A nanobody against a C-type lysozyme inhibitor domain

The surface our nanobody covers is a patch of beta strands and neighbouring loops, where aromatic side chains lie among glycines and charged residues. It belongs to a C-type lysozyme inhibitor domain-containing protein from Rhodobacterales. Every structure and every effect on binding here is computed, and none has been tested at the bench.

Here is the target: MRSKDLVLSAGLVLCAGVAMADEMPQMTPAPEVFHYVCDRGVGIDAVYTGTDDAPAAVIYAEGRLISMSQAVSASGARYAEAAGASGYEWWTKGDTATLSYFDANYGESVTLFAFCNVAE

And here is the starting nanobody: ELQLVESGGGLVQAGGSLTVSCAASGFSVRIADLHWSRQAPGKERELVATILFAGFTYYADTVKGRFTISRDNAKNTLYLQMNSLKPEDTAMYYCARGKFGSDEFDYWGQGTQVTVSG

We number straight along each chain, without an antibody numbering scheme. In the starting model, the binder's CDR1 meets target E32, G94 and D95. Its CDR2 lies across target F34, Y48 and Y79 and reaches D52, while CDR3 sits by target K93. Each round changes the running best, which to begin with is this design.

Round one is A32T, in CDR1, and under this variant interaction with the target is predicted to be disfavoured. The binder's alanine only grazes target G94, and with threonine the nanobody has no reliable placement. A branched side chain may be awkward so near the target's backbone, though such a light contact tells us little. We keep alanine.

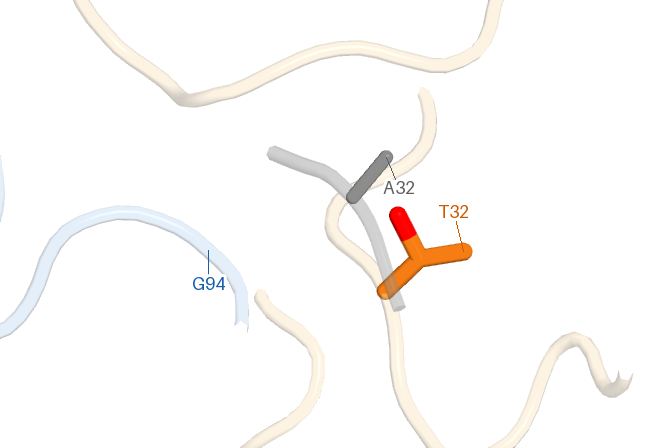
The A32T swap beside target G94, with the old side chain gray, the new one orange and the target's residues blue. In every panel, a dashed line is a polar contact in that particular model; the text goes by what most predictions agree on, which may be fewer bonds.

Round two is F53Y, in CDR2, and predicted affinity declines from the running best. The binder's phenylalanine rests against target F34, G94, D95 and V118. Tyrosine adds just a hydroxyl, yet the variant cannot be positioned with confidence. Perhaps this partly greasy spot has neither room nor a partner for a polar tip. Phenylalanine stays.

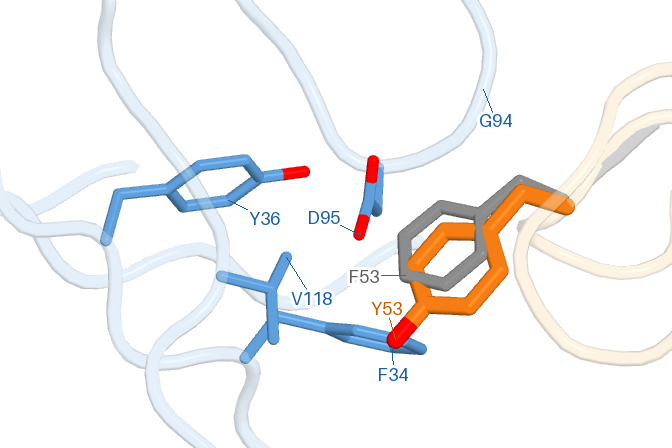
The F53Y swap among target F34, Y36, G94, D95 and V118.

Round three pairs I31M with D33Y, both in CDR1, and is predicted to weaken binding. Binder I31 lies against target D95, their backbones hydrogen bonded, and binder D33 bonds to the backbone of target G94. The variant gives no trustworthy complex. A large ring may not fit where aspartate does, but either swap could be responsible, and we take neither.

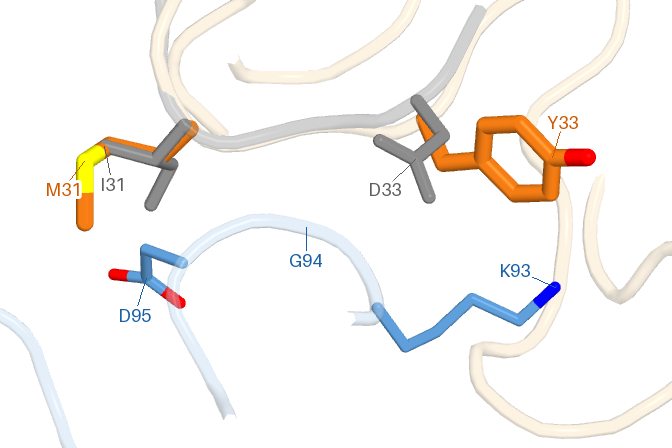
The I31M and D33Y variant laid onto the earlier pose, beside target K93, G94 and D95.

Round four brings D33S in CDR1 and F100E in CDR3, after which the binder is expected to hold on more loosely than the running best does. Serine shortens the side chain that reaches target G94, and glutamate replaces a ring resting on target K93 and T96. You might think an acid would suit that lysine, but no convincing arrangement emerges. We stay with the starting design.

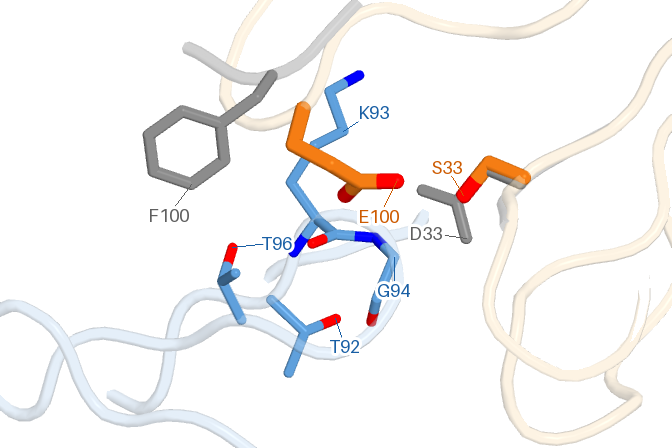
The F100E and D33S variant laid onto the earlier pose, beside target T92, K93, G94 and T96.

Round five combines T57K in CDR2 with K99E in CDR3, and the modelled interaction is favoured. Binder position 57 keeps its backbone hydrogen bond to target D52, while its side chain now leans on that aspartate instead of bonding to it. Binder K99 hardly reaches target K93, whereas E99 settles against it. Both swaps put opposite charges together, a plausible reason for the gain, though we cannot divide the credit.

The neighbours shift too. Binder I31 picks up target V118, binder F53 trades target D95 and V118 for Y48 and T92, and binder D33 loses its bond to target G94. Both swaps go forward.

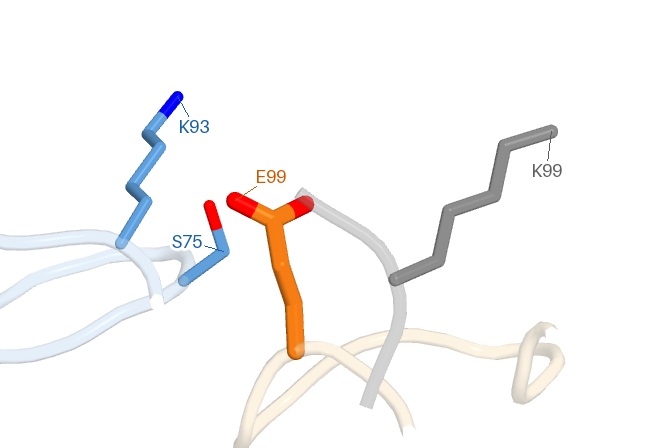
The K99E swap near target S75 and K93, with the old binder laid onto the new pose.

Round six is I31Y in CDR1 with E99Q in CDR3, and computed affinity improves over the running best. The binder's isoleucine touches target D95 and V118. Tyrosine touches D95 and E120 instead, and the backbone hydrogen bond with D95 returns. Binder D33 regains its bond to target G94, and binder F53 goes back to its original partners. Binder Q99 rests on target K93 much as glutamate does, so the contacts hint at the tyrosine without proving its role. We carry both forward.

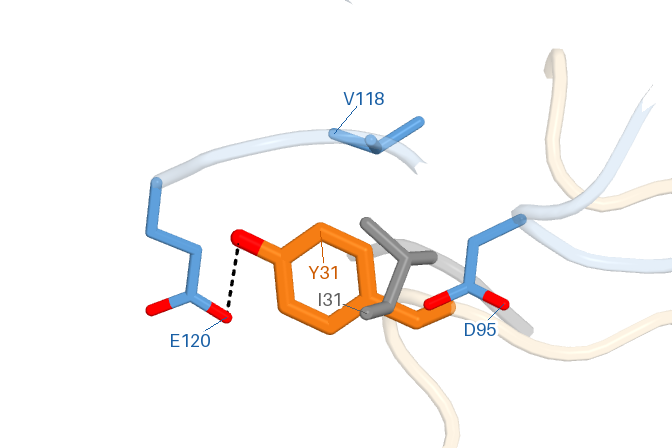
The I31Y swap with target D95, V118 and E120.

Round seven, A54L in CDR2, greatly weakens predicted binding. The binder's alanine sets its methyl group against target Y48, and with leucine the complex loses any dependable arrangement. Leucine ordinarily suits an aromatic neighbour, so the likelier problem is space. Alanine remains.

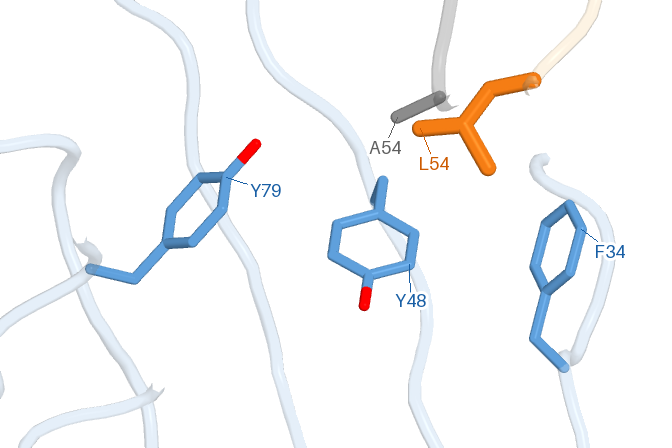
The A54L swap with target F34, Y48 and Y79.

Round eight takes D33Y in CDR1 with F100T in CDR3, and the modelled binder holds on far more loosely than the running best. By this stage binder F100 makes a backbone-to-backbone hydrogen bond with target G76, while binder D33 bonds to target G94. We cannot reliably place the variant. Tyrosine at 33 again accompanies a loss, but threonine might also reshape CDR3. Both are dropped.

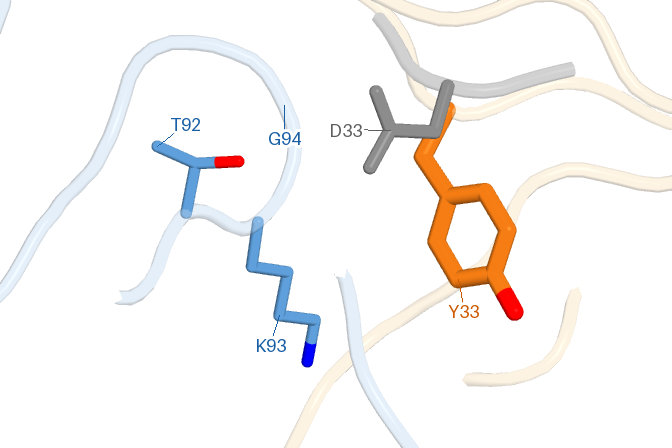
The D33Y swap beside target T92, K93 and G94, with the variant laid onto the earlier pose.

Round nine is F56K, in CDR2, and under it the interaction is expected to be strongly disfavoured. The binder's ring spreads across target Y48, T49, T51, P55 and Y79. Lysine offers a thin chain and a charge that is costly to bury, and no clear binding position emerges. This is a single swap, so we can reasonably infer that the broad nonpolar contact matters. We keep F56.

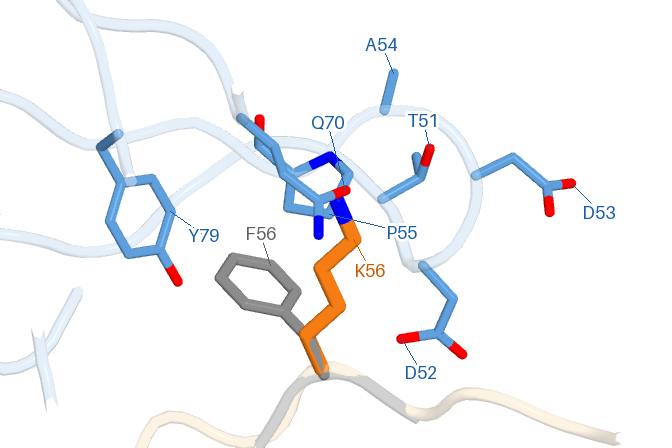
The F56K variant laid onto the earlier pose, near target T51, D52, P55, Q70 and Y79.

Round ten is F53M, in CDR2, and predicted affinity rises above the running best. Methionine meets the same target residues as phenylalanine: F34, G94, D95 and V118. The difference shows next door, where binder Y31 exchanges its packing against target D95 for F34 and V118, and binder D33 nestles against target G94. A flexible, nonpolar chain may fill the site while letting CDR1 settle closer. Methionine joins the running best.

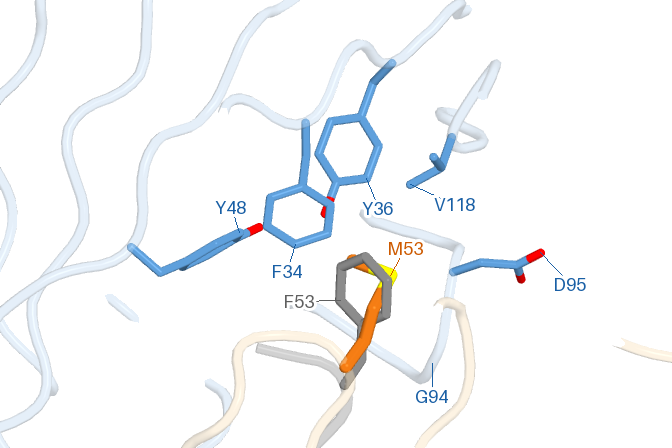
The F53M swap among target F34, Y36, Y48, G94, D95 and V118.

Round eleven, K57R in CDR2 with Q99E in CDR3, strengthens computed binding. Binder R57 retains the backbone hydrogen bond to target D52 and adds a salt bridge to it. Binder E99 still lies along target K93, but now forms a salt bridge there, and also touches and hydrogen bonds to target S75. Charge pairing probably helps. Remember, though, that the reverse swap at 99 is part of the gain in round six, so we cannot credit glutamate alone. Both swaps are kept.

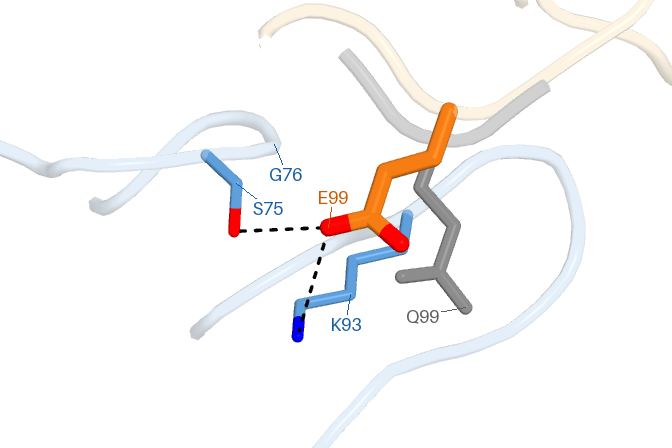
The Q99E swap with target S75, G76 and K93.

Round twelve brings D33Q in CDR1 and G101T in CDR3, after which the predicted hold is much looser than that of the running best. Binder Q33 preserves the hydrogen bond to target G94 but loses the snug contact. Binder G101 skims target A74 and S75, while threonine makes no lasting contact. Binder E99 also lets go of target S75, and binder Y31 of target F34. Extra bulk at either position may push the loops out of place, and we keep neither.

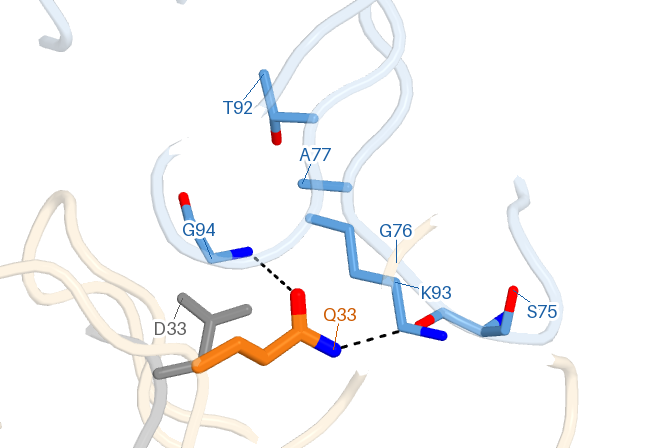
The D33Q swap with target S75, G76, A77, T92, K93 and G94.

Round thirteen combines R30K in CDR1 with M53E in CDR2, and the computed interaction is heavily disfavoured. Binder R30 has a salt bridge with target E32, and binder M53 lies against target F34 and V118, among others. The variant's placement is uncertain. We might suspect the charge introduced between nonpolar neighbours, although this round cannot separate the swaps. Both are set aside.

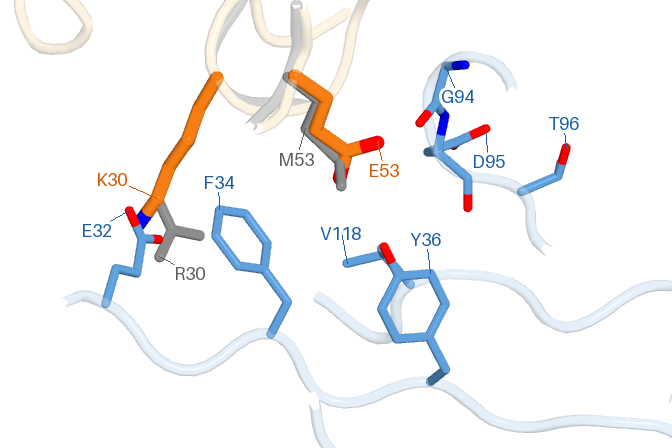
The M53E and R30K variant laid onto the earlier pose, near target E32, F34, Y36, D95 and V118.

Round fourteen is A54I in CDR2 with F100Y in CDR3, and predicted affinity falls far below the running best. Binder Y100 keeps the backbone bond with target G76. Binder I54 still touches target Y48 and now reaches target F34, but binder Y31 loses its own contact with that ring. An added contact, then, need not mean a better design. Crowding at 54 would agree with the leucine result, though the new tyrosine may contribute. Neither goes forward.

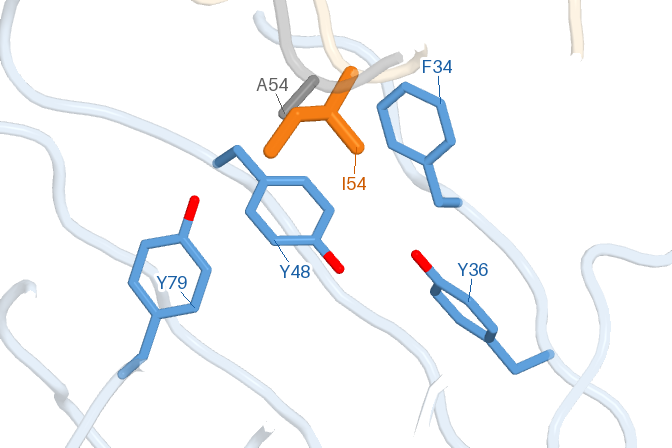
The A54I swap with target F34, Y36, Y48 and Y79.

Round fifteen, R30K with Y31L in CDR1, leaves predicted binding about unchanged. The binder's salt bridge to target E32 disappears. Where its tyrosine rests on target F34, V118 and E120, leucine only brushes target G94, D95 and V118. The contacts do not explain why this costs so little. Still, tolerating lysine here points toward M53E as the trouble in round thirteen. The running best stands.

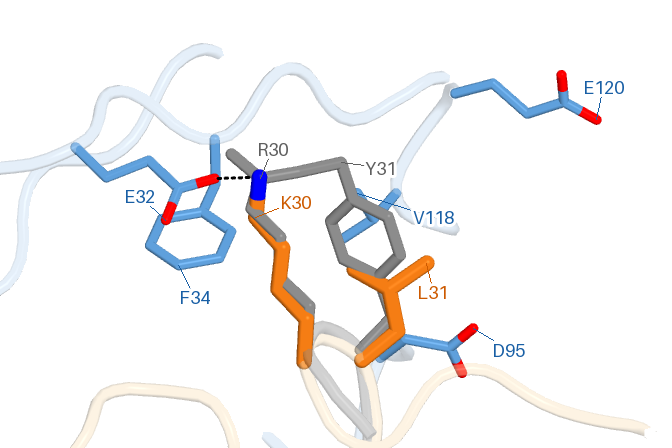
The Y31L and R30K swaps with target E32, F34, D95, V118 and E120.

Round sixteen makes A54E and R57Y, both in CDR2, and the binder is expected to hold on far less tightly than the running best. Binder E54 stays against target Y48 and gains a hydrogen bond to target T92. Binder Y57 keeps the backbone bond to target D52, but simple contact replaces the salt bridge. The new hydrogen bond may be poor payment for a lost charge pair and a larger, charged residue in a tight spot. We keep neither swap.

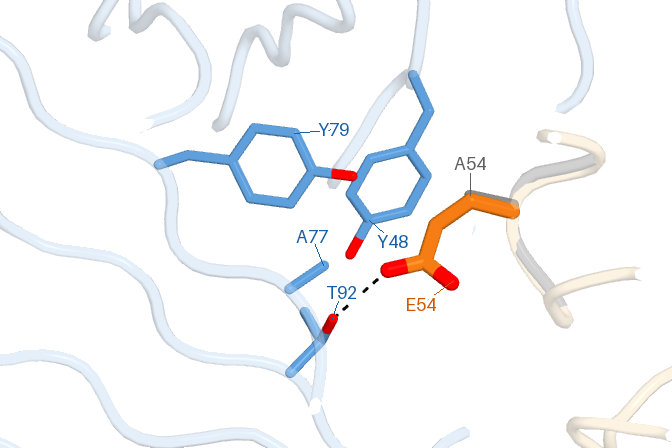
The A54E swap with target Y48, A77, Y79 and T92.

The best design overall is therefore the one from round eleven. It differs from the start by I31Y, F53M, T57R and K99E, and is predicted to bind far better.

Here is its sequence: ELQLVESGGGLVQAGGSLTVSCAASGFSVRYADLHWSRQAPGKERELVATILMAGFRYYADTVKGRFTISRDNAKNTLYLQMNSLKPEDTAMYYCARGEFGSDEFDYWGQGTQVTVSG

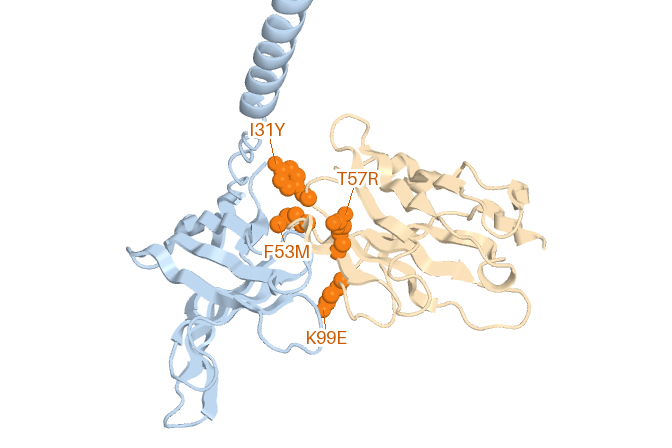
The whole final complex, with the target pale blue, the binder pale orange and the side chains that differ from the start as orange spheres.

So what does this target want? The predictions favour a nonpolar centre in the binder's CDR2: flexible methionine at 53 against target F34 and V118, small alanine at 54 against target Y48, and phenylalanine at 56 across target Y48, P55 and Y79. Around that centre they favour complementary charges, with binder R57 facing target D52 and binder E99 facing target K93, though this evidence comes from paired swaps. Binder D33 and the backbone of binder F100 supply hydrogen bonds to the target's loop glycines, G94 and G76. Binder R30 and Y31 make contacts too, but seem more forgiving.

The same predictions argue against a polar tip or an acid at binder position 53, bulk at 54, lysine at 56 and threonine at 32. They also favour leaving binder D33 alone, since every variant that replaces it fares worse, although always with a second swap alongside.